Scientist: How does a nanobody grip a helical surface where greasy side chains lie among polar and charged ones? The target is the flagella synthesis protein FlgN from Desulfuromonadia: MDILLEKSLDQYRQIIEHAGQLEQLLSNGDPEQLRQYTMRLNQLQEEAGLHDQQLLAEIARDSARWQAHPLFQQRMQLLEQIMEMNNLLLPRIHGMMAVTGAELAQLKEGRTALSGYHPNAGRPKKSIRGVG

The starting nanobody, numbered sequentially like the target, is: QVQLVESGGGLAKPGGSLRLSCVATGTIFKIYAMGWYRQAPGKDRELVAEIASDGNTTYADSVKGRFTISRDDAKNAVYLQMSDLKSEDTAVYYCNILAQERSGGVKFGFIYWGQGTRVTVSS

This is the structural model for those sequences.
Amino acid sequence: MDILLEKSLDQYRQIIEHAGQLEQLLSNGDPEQLRQYTMRLNQLQEEAGLHDQQLLAEIARDSARWQAHPLFQQRMQLLEQIMEMNNLLLPRIHGMMAVTGAELAQLKEGRTALSGYHPNAGRPKKSIRGVG
Amino acid sequence: QVQLVESGGGLAKPGGSLRLSCVATGTIFKIYAMGWYRQAPGKDRELVAEIASDGNTTYADSVKGRFTISRDDAKNAVYLQMSDLKSEDTAVYYCNILAQERSGGVKFGFIYWGQGTRVTVSS
Repeated sequence: MDILLEKSLDQYRQIIEHAGQLEQLLSNGDPEQLRQYTMRLNQLQEEAGLHDQQLLAEIARDSARWQAHPLFQQRMQLLEQIMEMNNLLLPRIHGMMAVTGAELAQLKEGRTALSGYHPNAGRPKKSIRGVG
Repeated sequence: QVQLVESGGGLAKPGGSLRLSCVATGTIFKIYAMGWYRQAPGKDRELVAEIASDGNTTYADSVKGRFTISRDDAKNAVYLQMSDLKSEDTAVYYCNILAQERSGGVKFGFIYWGQGTRVTVSS
């Protein structure tokens, strides 16, 4: 039982650490890293949920004993953090990914419209040429 | 969210019977165990009975042969049939559920408690 609980704690710590990194990417606005970290966060949470099924089945055989166990109490504290993170971060992530997707679609319709003209203050608009 | 609604408490005479009910509602994915605990004034909360998803039951020694736990998976409900009640059964009875809640496409396991239902057995 302790091995199953320790694995669950490790998975939850990884989720929390990864979510912290993802929150920094929301502030920096790197769309490809945001996508990669979001996919990894989803994978970590799915793997933890599958392990939870095994863990909870074993805990259920003697639930009163294991509910009082220190490792289980630590797990519940980490899980509360993960639920709070999911409530606060997921809408922001989904919103950012939707905006990023719209920006990529606009770029693909214009194709190589982004030309590398360095802007000076008095710009004739040569620096933004659509590629059809 | 998961919520627990308890009912069935009240006043009974020694030798009497009561039936406690607890229904879990909300974004439940899977229930692994359901049970009843009780807390008498000035005492610690103690297990009364629990039933696992496989049907396995556990009873406190003090209630064996007098209380029966059962579950209705279609309603996400757990019941405690209390018979041959004694004054020492007087307590607040709490529903307890070990379950996975579905949140944001993921499933995580939690412990849920009801608010409690009072049982008083007096002559």

Colleague: The structures and binding effects here all come from a prediction model, not from laboratory tests. Each round is compared with the incumbent, the best design so far.

Scientist: What does Leu98→Phe in the nanobody's CDR3 do?

Colleague: Predicted binding is weaker. Leu98 nestles against the target's Leu56, Ile59 and Ala60, whereas the mutant cannot be placed reliably. A rigid ring may be too bulky for that hydrophobic patch.

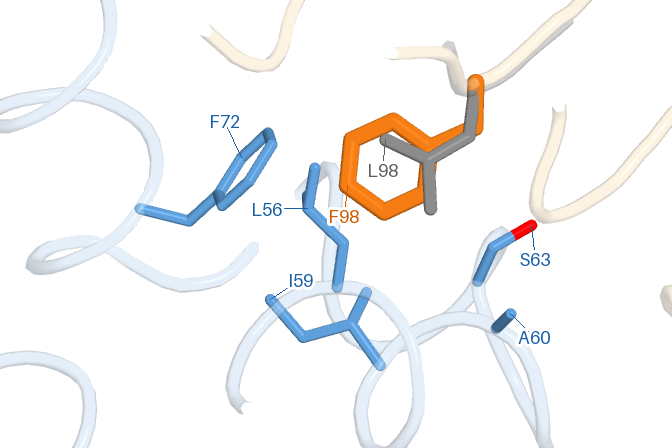
Leu98→Phe near target Leu56, Ile59 and Ala60, with the old side chain gray, the new one orange and target residues blue. In every panel, a dashed line is a polar contact in that particular model; some don't hold up in repeat predictions, and the text doesn't count them.

Scientist: And Phe108→Leu with Gly109→Met, further along CDR3?

Colleague: That design is far less likely to bind, by the model, and its position is uncertain. Phe108 normally meets target Tyr12, Gln45, Leu79 and Met83, while the Gly109 backbone hydrogen-bonds to target Asp52 and Arg75. Losing the ring could hurt, as could crowding that backbone with a side chain.

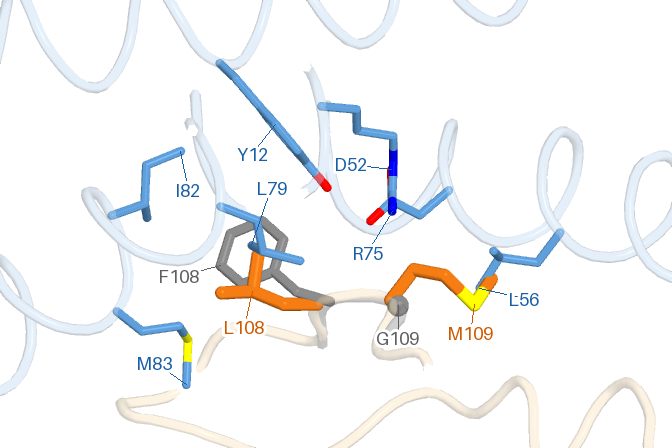
Phe108→Leu and Gly109→Met, overlaid on the earlier pose, near target Tyr12, Asp52, Arg75 and Leu79.

Scientist: What about Arg102→Ser, Lys107→Tyr and Phe110→Leu, all in CDR3?

Colleague: Together they weaken predicted binding. Position 102 has no lasting contact either way, and 107 only grazes the target. Leu110 keeps phenylalanine's contacts with target Leu79 and Met83 but trades Met76 for Ile128. That trade may matter, though it isn't isolated.

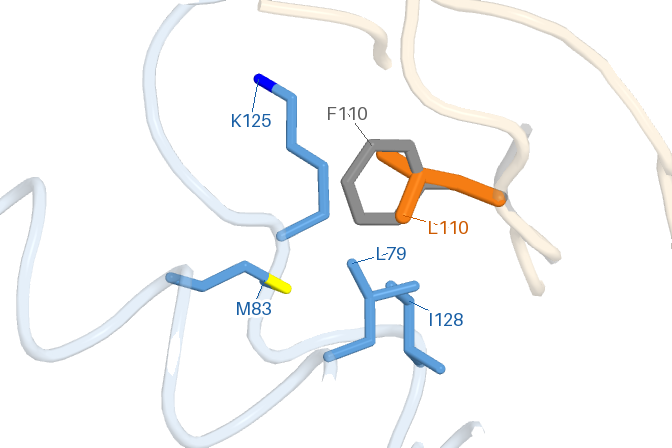
Phe110→Leu, with the old binder overlaid on the new pose, near target Leu79, Met83 and Ile128.

Scientist: How do Phe108→Met and Gly109→Ala fare?

Colleague: Predicted binding is weaker, and no dependable pose emerges. Again the ring beside target Tyr12 goes, and the hydrogen-bonding glycine gains a side chain. These substitutions cost less than the earlier pair, but either could be responsible.

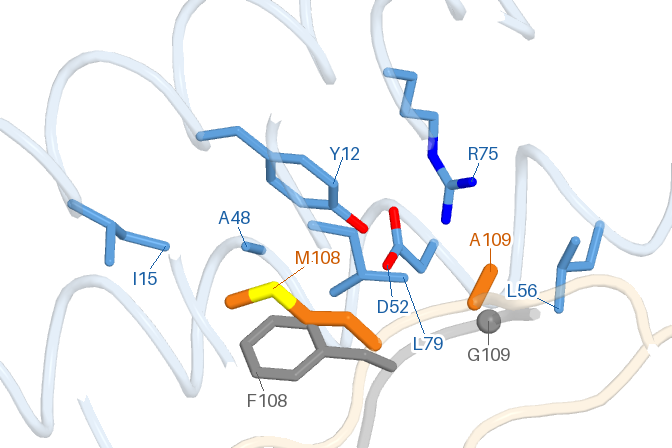
Phe108→Met and Gly109→Ala near target Tyr12, Asp52, Arg75 and Leu79.

Scientist: Take Glu50→Asp in CDR2 with Phe110→Tyr.

Colleague: Predicted binding is stronger, so this becomes the incumbent. Asp50 brushes target Ser63 and Ala64, much as glutamate does, but no longer Asp62. Tyr110 keeps target Met76, Leu79 and Met83. Withdrawing one acid from another might ease repulsion, but such similar contacts don't settle which mutation helps.

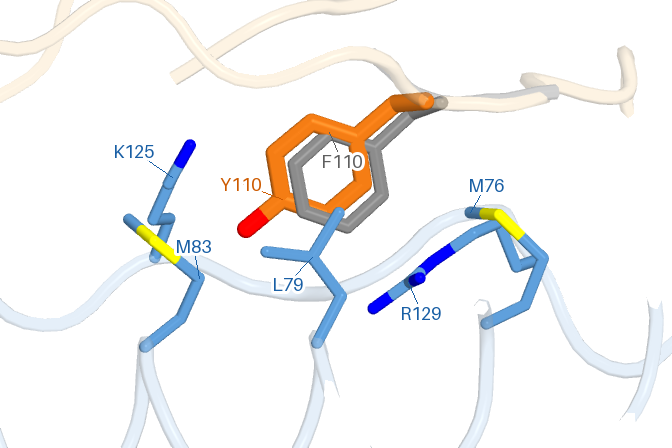
Phe110→Tyr near target Met76, Leu79 and Met83.

Scientist: What happens with Ile111→Asp in CDR3?

Colleague: Predicted binding is much weaker. Ile111 lies against target Gln67 and Phe72; aspartate retains only Phe72, and the nanobody shifts. Burying a carboxylate beside an aromatic ring probably costs hydration with little in return.

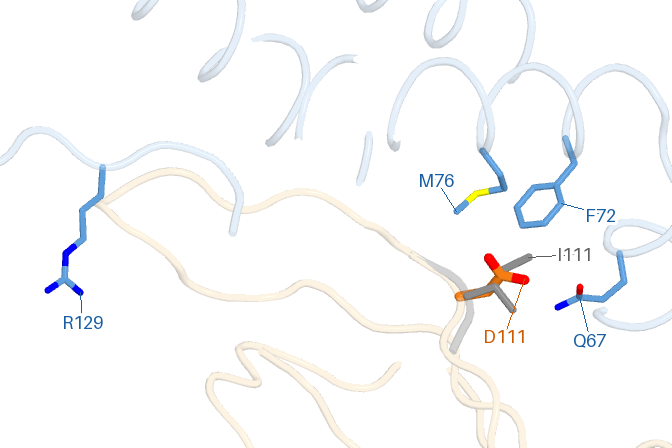
Ile111→Asp near target Gln67 and Phe72.

Scientist: And Asn96→Gly, at the base of CDR3?

Colleague: By the model, it is much less likely to bind. The asparagine amide hydrogen-bonds to target Gln67, while glycine makes no stable contact and may also loosen the loop. A new bond from the nanobody's Asp50 to target Ser63 apparently cannot compensate.

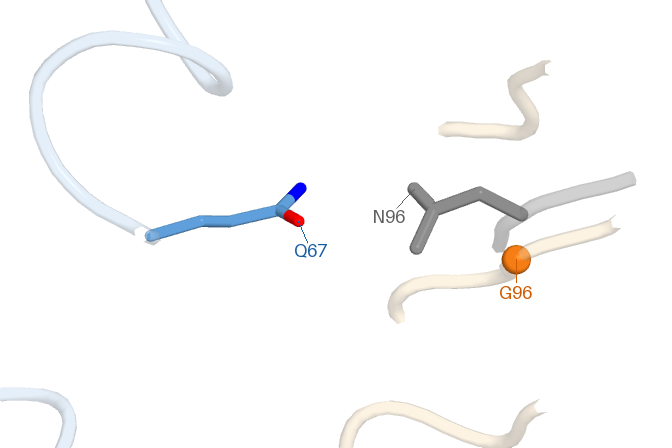
Asn96→Gly near target Gln67.

Scientist: In CDR1, what does Tyr32→Gln do?

Colleague: It gives weaker predicted binding. Tyrosine covers target Leu56 and Ala57, but glutamine reaches only Leu56. A broad ring seems the better cover for this nonpolar stretch.

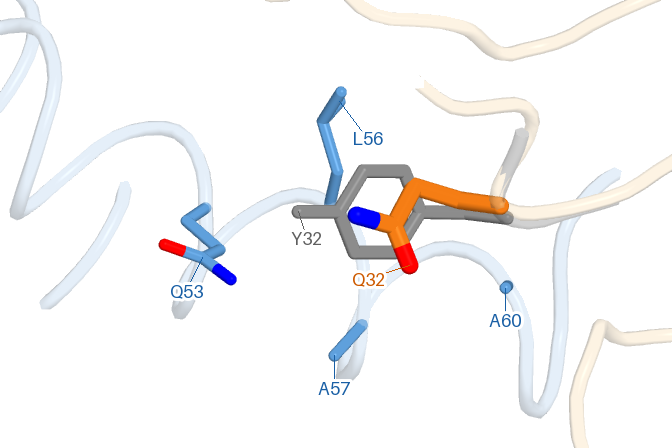
Tyr32→Gln near target Leu56 and Ala57.

Scientist: What of Gly104→Arg, Val106→Tyr and Phe108→Tyr in CDR3?

Colleague: Predicted binding is stronger, and all three enter the incumbent. Where glycine has no steady partner, Arg104 lies along target Asn86, Asn87 and Leu90, hydrogen-bonding to Asn87. Val106 touches only target Gln45; Tyr106 adds Glu46 and Asn42, with a hydrogen bond to the latter. Tyr108 keeps the ring's current neighbors, target Tyr12, Gln45, Leu79 and Ile82, and adds a hydrogen bond to Gln45. Large side chains with polar tips plausibly suit these exposed amides, though the credit can't be divided.

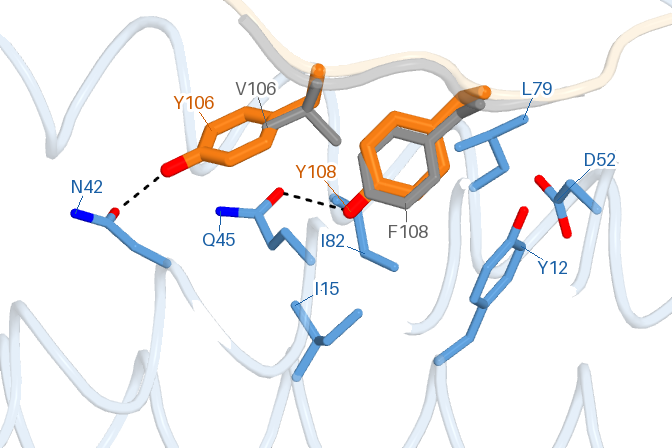
Phe108→Tyr and Val106→Tyr near target Tyr12, Asn42, Gln45 and Leu79.

Scientist: How does Ile111→Asp fare on this incumbent?

Colleague: Predicted binding is far weaker. Isoleucine still meets target Gln67 and Phe72, and with aspartate there is no trustworthy pose. The added contacts elsewhere evidently don't offset it.

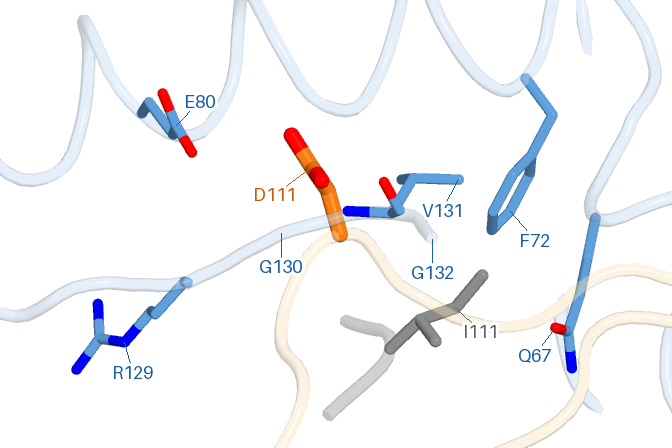
Ile111→Asp, overlaid on the earlier pose, near target Gln67 and Phe72.

Scientist: And Lys107→Gln with Tyr110→Phe?

Colleague: The pair is far less likely to bind, by the model. In this incumbent Tyr110 touches target Met76, Leu79 and Glu80, hydrogen-bonding to Glu80; phenylalanine keeps the contacts without the bond. Gln107 remains peripheral but lacks lysine's charge near target Asp52. The nanobody's Gln100 also moves from target Gln53 to Leu56. Any of these could contribute.

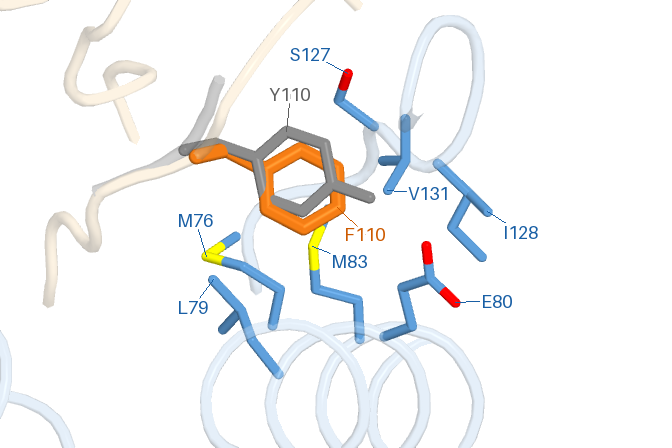
Tyr110→Phe near target Met76, Leu79 and Glu80.

Scientist: What about Ser103→Gly, Lys107→Gln and Ile111→Asp, all in CDR3?

Colleague: Predicted binding is much weaker, with no clear placement. The incumbent's Ser103 rests against target Met83, and glycine lacks that side chain. But Asp111 is damaging alone, so we learn little about its companions.

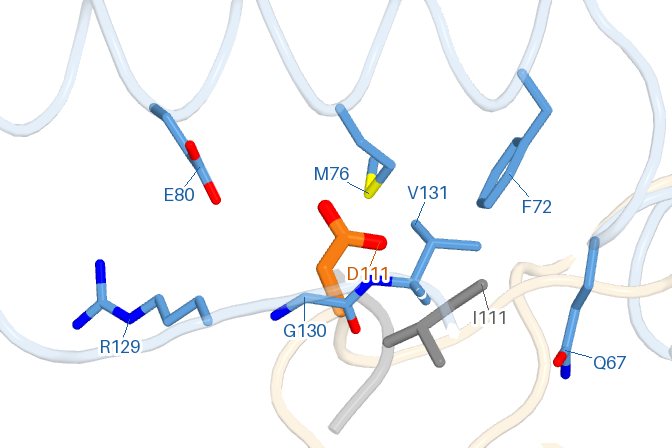
Ile111→Asp, overlaid on the earlier pose, near target Gln67, Phe72 and Met76.

Scientist: And Ser103→Gly, Tyr110→Phe and Ile111→Asp?

Colleague: This too is much less likely to bind, by the model, and its pose is unresolved. It removes side chains facing target Met83 and Phe72, plus the hydroxyl bonded to Glu80. Asp111 could suffice to explain it.

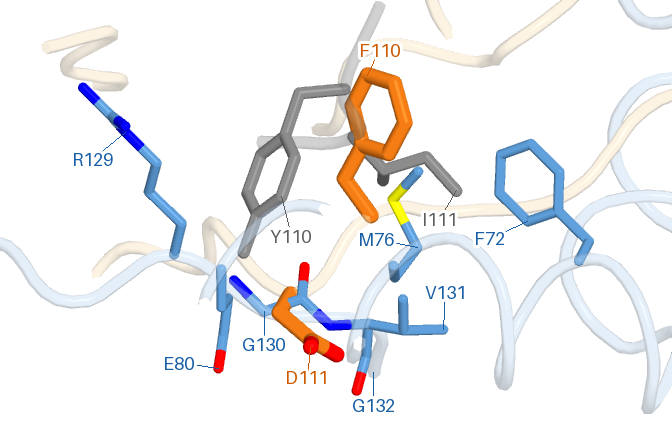
Tyr110→Phe and Ile111→Asp, overlaid on the earlier pose, near target Phe72, Met76 and Glu80.

Scientist: What does Tyr110→Lys do by itself?

Colleague: It strengthens predicted binding and joins the incumbent. Lysine keeps target Met76 and Leu79, presumably through its hydrocarbon stem, but loses the Glu80 contact and hydrogen bond. So neither a ring nor that bond is essential. Attraction to Glu80 at a distance is conceivable, but no salt bridge appears, and the contacts don't explain the gain.

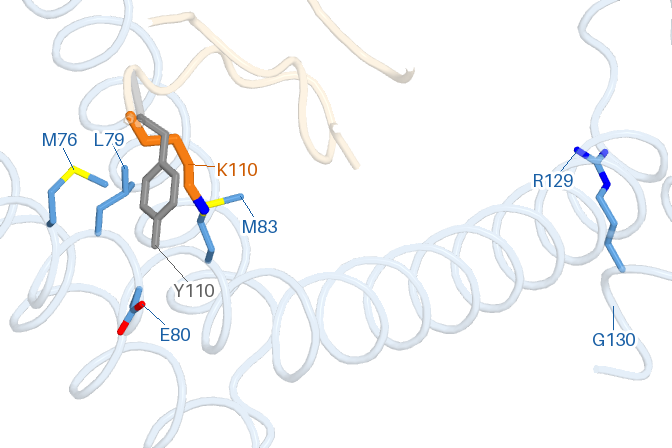
Tyr110→Lys near target Met76, Leu79 and Glu80.

Scientist: Back in CDR2, how about Asp50→Thr?

Colleague: Predicted binding is far weaker, and the model cannot settle on a pose. Asp50 only skims target Ser63, so direct contact hardly accounts for this. Its charge or shape may support the nanobody's own binding surface.

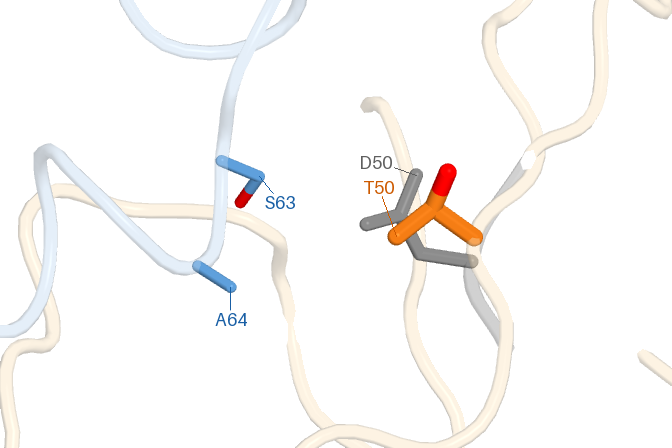
Asp50→Thr, overlaid on the earlier pose, near target Ser63 and Ala64.

Scientist: And Tyr32→Met?

Colleague: It is less likely to bind, by the model. Methionine keeps target Leu56 but swaps Ala57 for Gln53, and the nanobody's Arg104 stops resting against target Asn87. Glutamine also loses Ala57, suggesting that the ring's shape matters beyond simple greasiness.

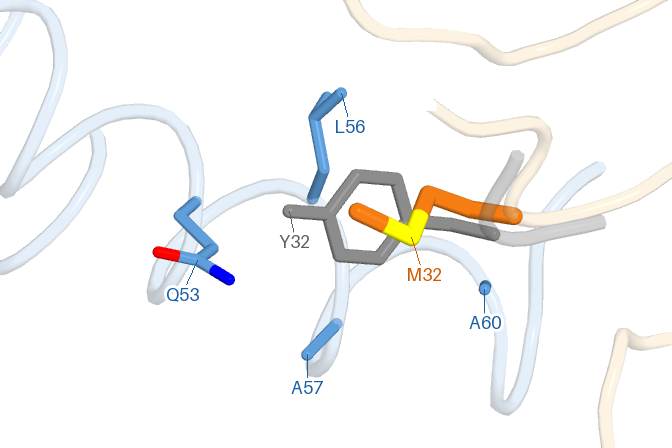
Tyr32→Met near target Gln53, Leu56 and Ala57.

Scientist: What about Lys107→Gln with Ile111→Asp?

Colleague: Predicted binding is much weaker, without a credible pose. The incumbent's Lys107 lightly touches target Gly49 and Asp52, while Ile111 sits against Gln67 and Phe72. Aspartate is the likelier cause, given its effect alone.

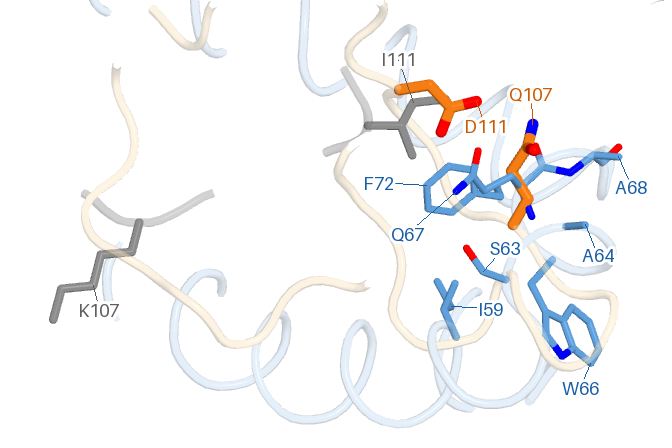
Ile111→Asp and Lys107→Gln, overlaid on the earlier pose, near target Gln67 and Phe72.

Scientist: Which design comes out best overall?

Colleague: The one carrying Glu50→Asp, Gly104→Arg, Val106→Tyr, Phe108→Tyr and Phe110→Lys, reached by way of tyrosine. Its predicted binding is far stronger than the starting design's, and its modelled interface is confident. Its sequence is: QVQLVESGGGLAKPGGSLRLSCVATGTIFKIYAMGWYRQAPGKDRELVADIASDGNTTYADSVKGRFTISRDDAKNAVYLQMSDLKSEDTAVYYCNILAQERSRGYKYGKIYWGQGTRVTVSS

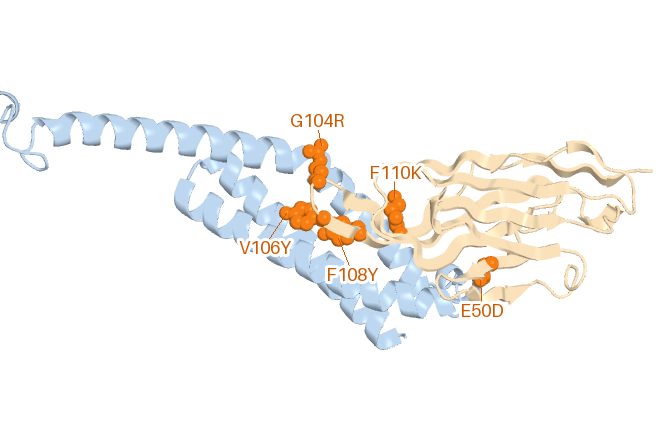
The whole final complex, with the target pale blue, the binder pale orange and side chains that differ from the start as orange spheres.

Scientist: So what does this target want from a binder?

Colleague: The predictions favor an interface carried mostly by CDR3. For nonpolar contact, keep the nanobody's Leu98 against target Leu56, Ile59 and Ala60, Ile111 against Phe72, and CDR1's Tyr32 over Leu56 and Ala57. For hydrogen bonds, keep Asn96 paired with target Gln67, and Gly109 with Asp52 and Arg75. As a group, Arg104, Tyr106 and Tyr108 add surface and bond to target Asn87, Asn42 and Gln45. At 110, beside target Met76 and Leu79, lysine is preferred to tyrosine.

In the binder, the predictions argue most strongly against aspartate at 111, glycine at 96, threonine in place of Asp50, and changing the aromatic residue at 108 together with Gly109. They also disfavor phenylalanine at 98 and flexible replacements for the ring at 32.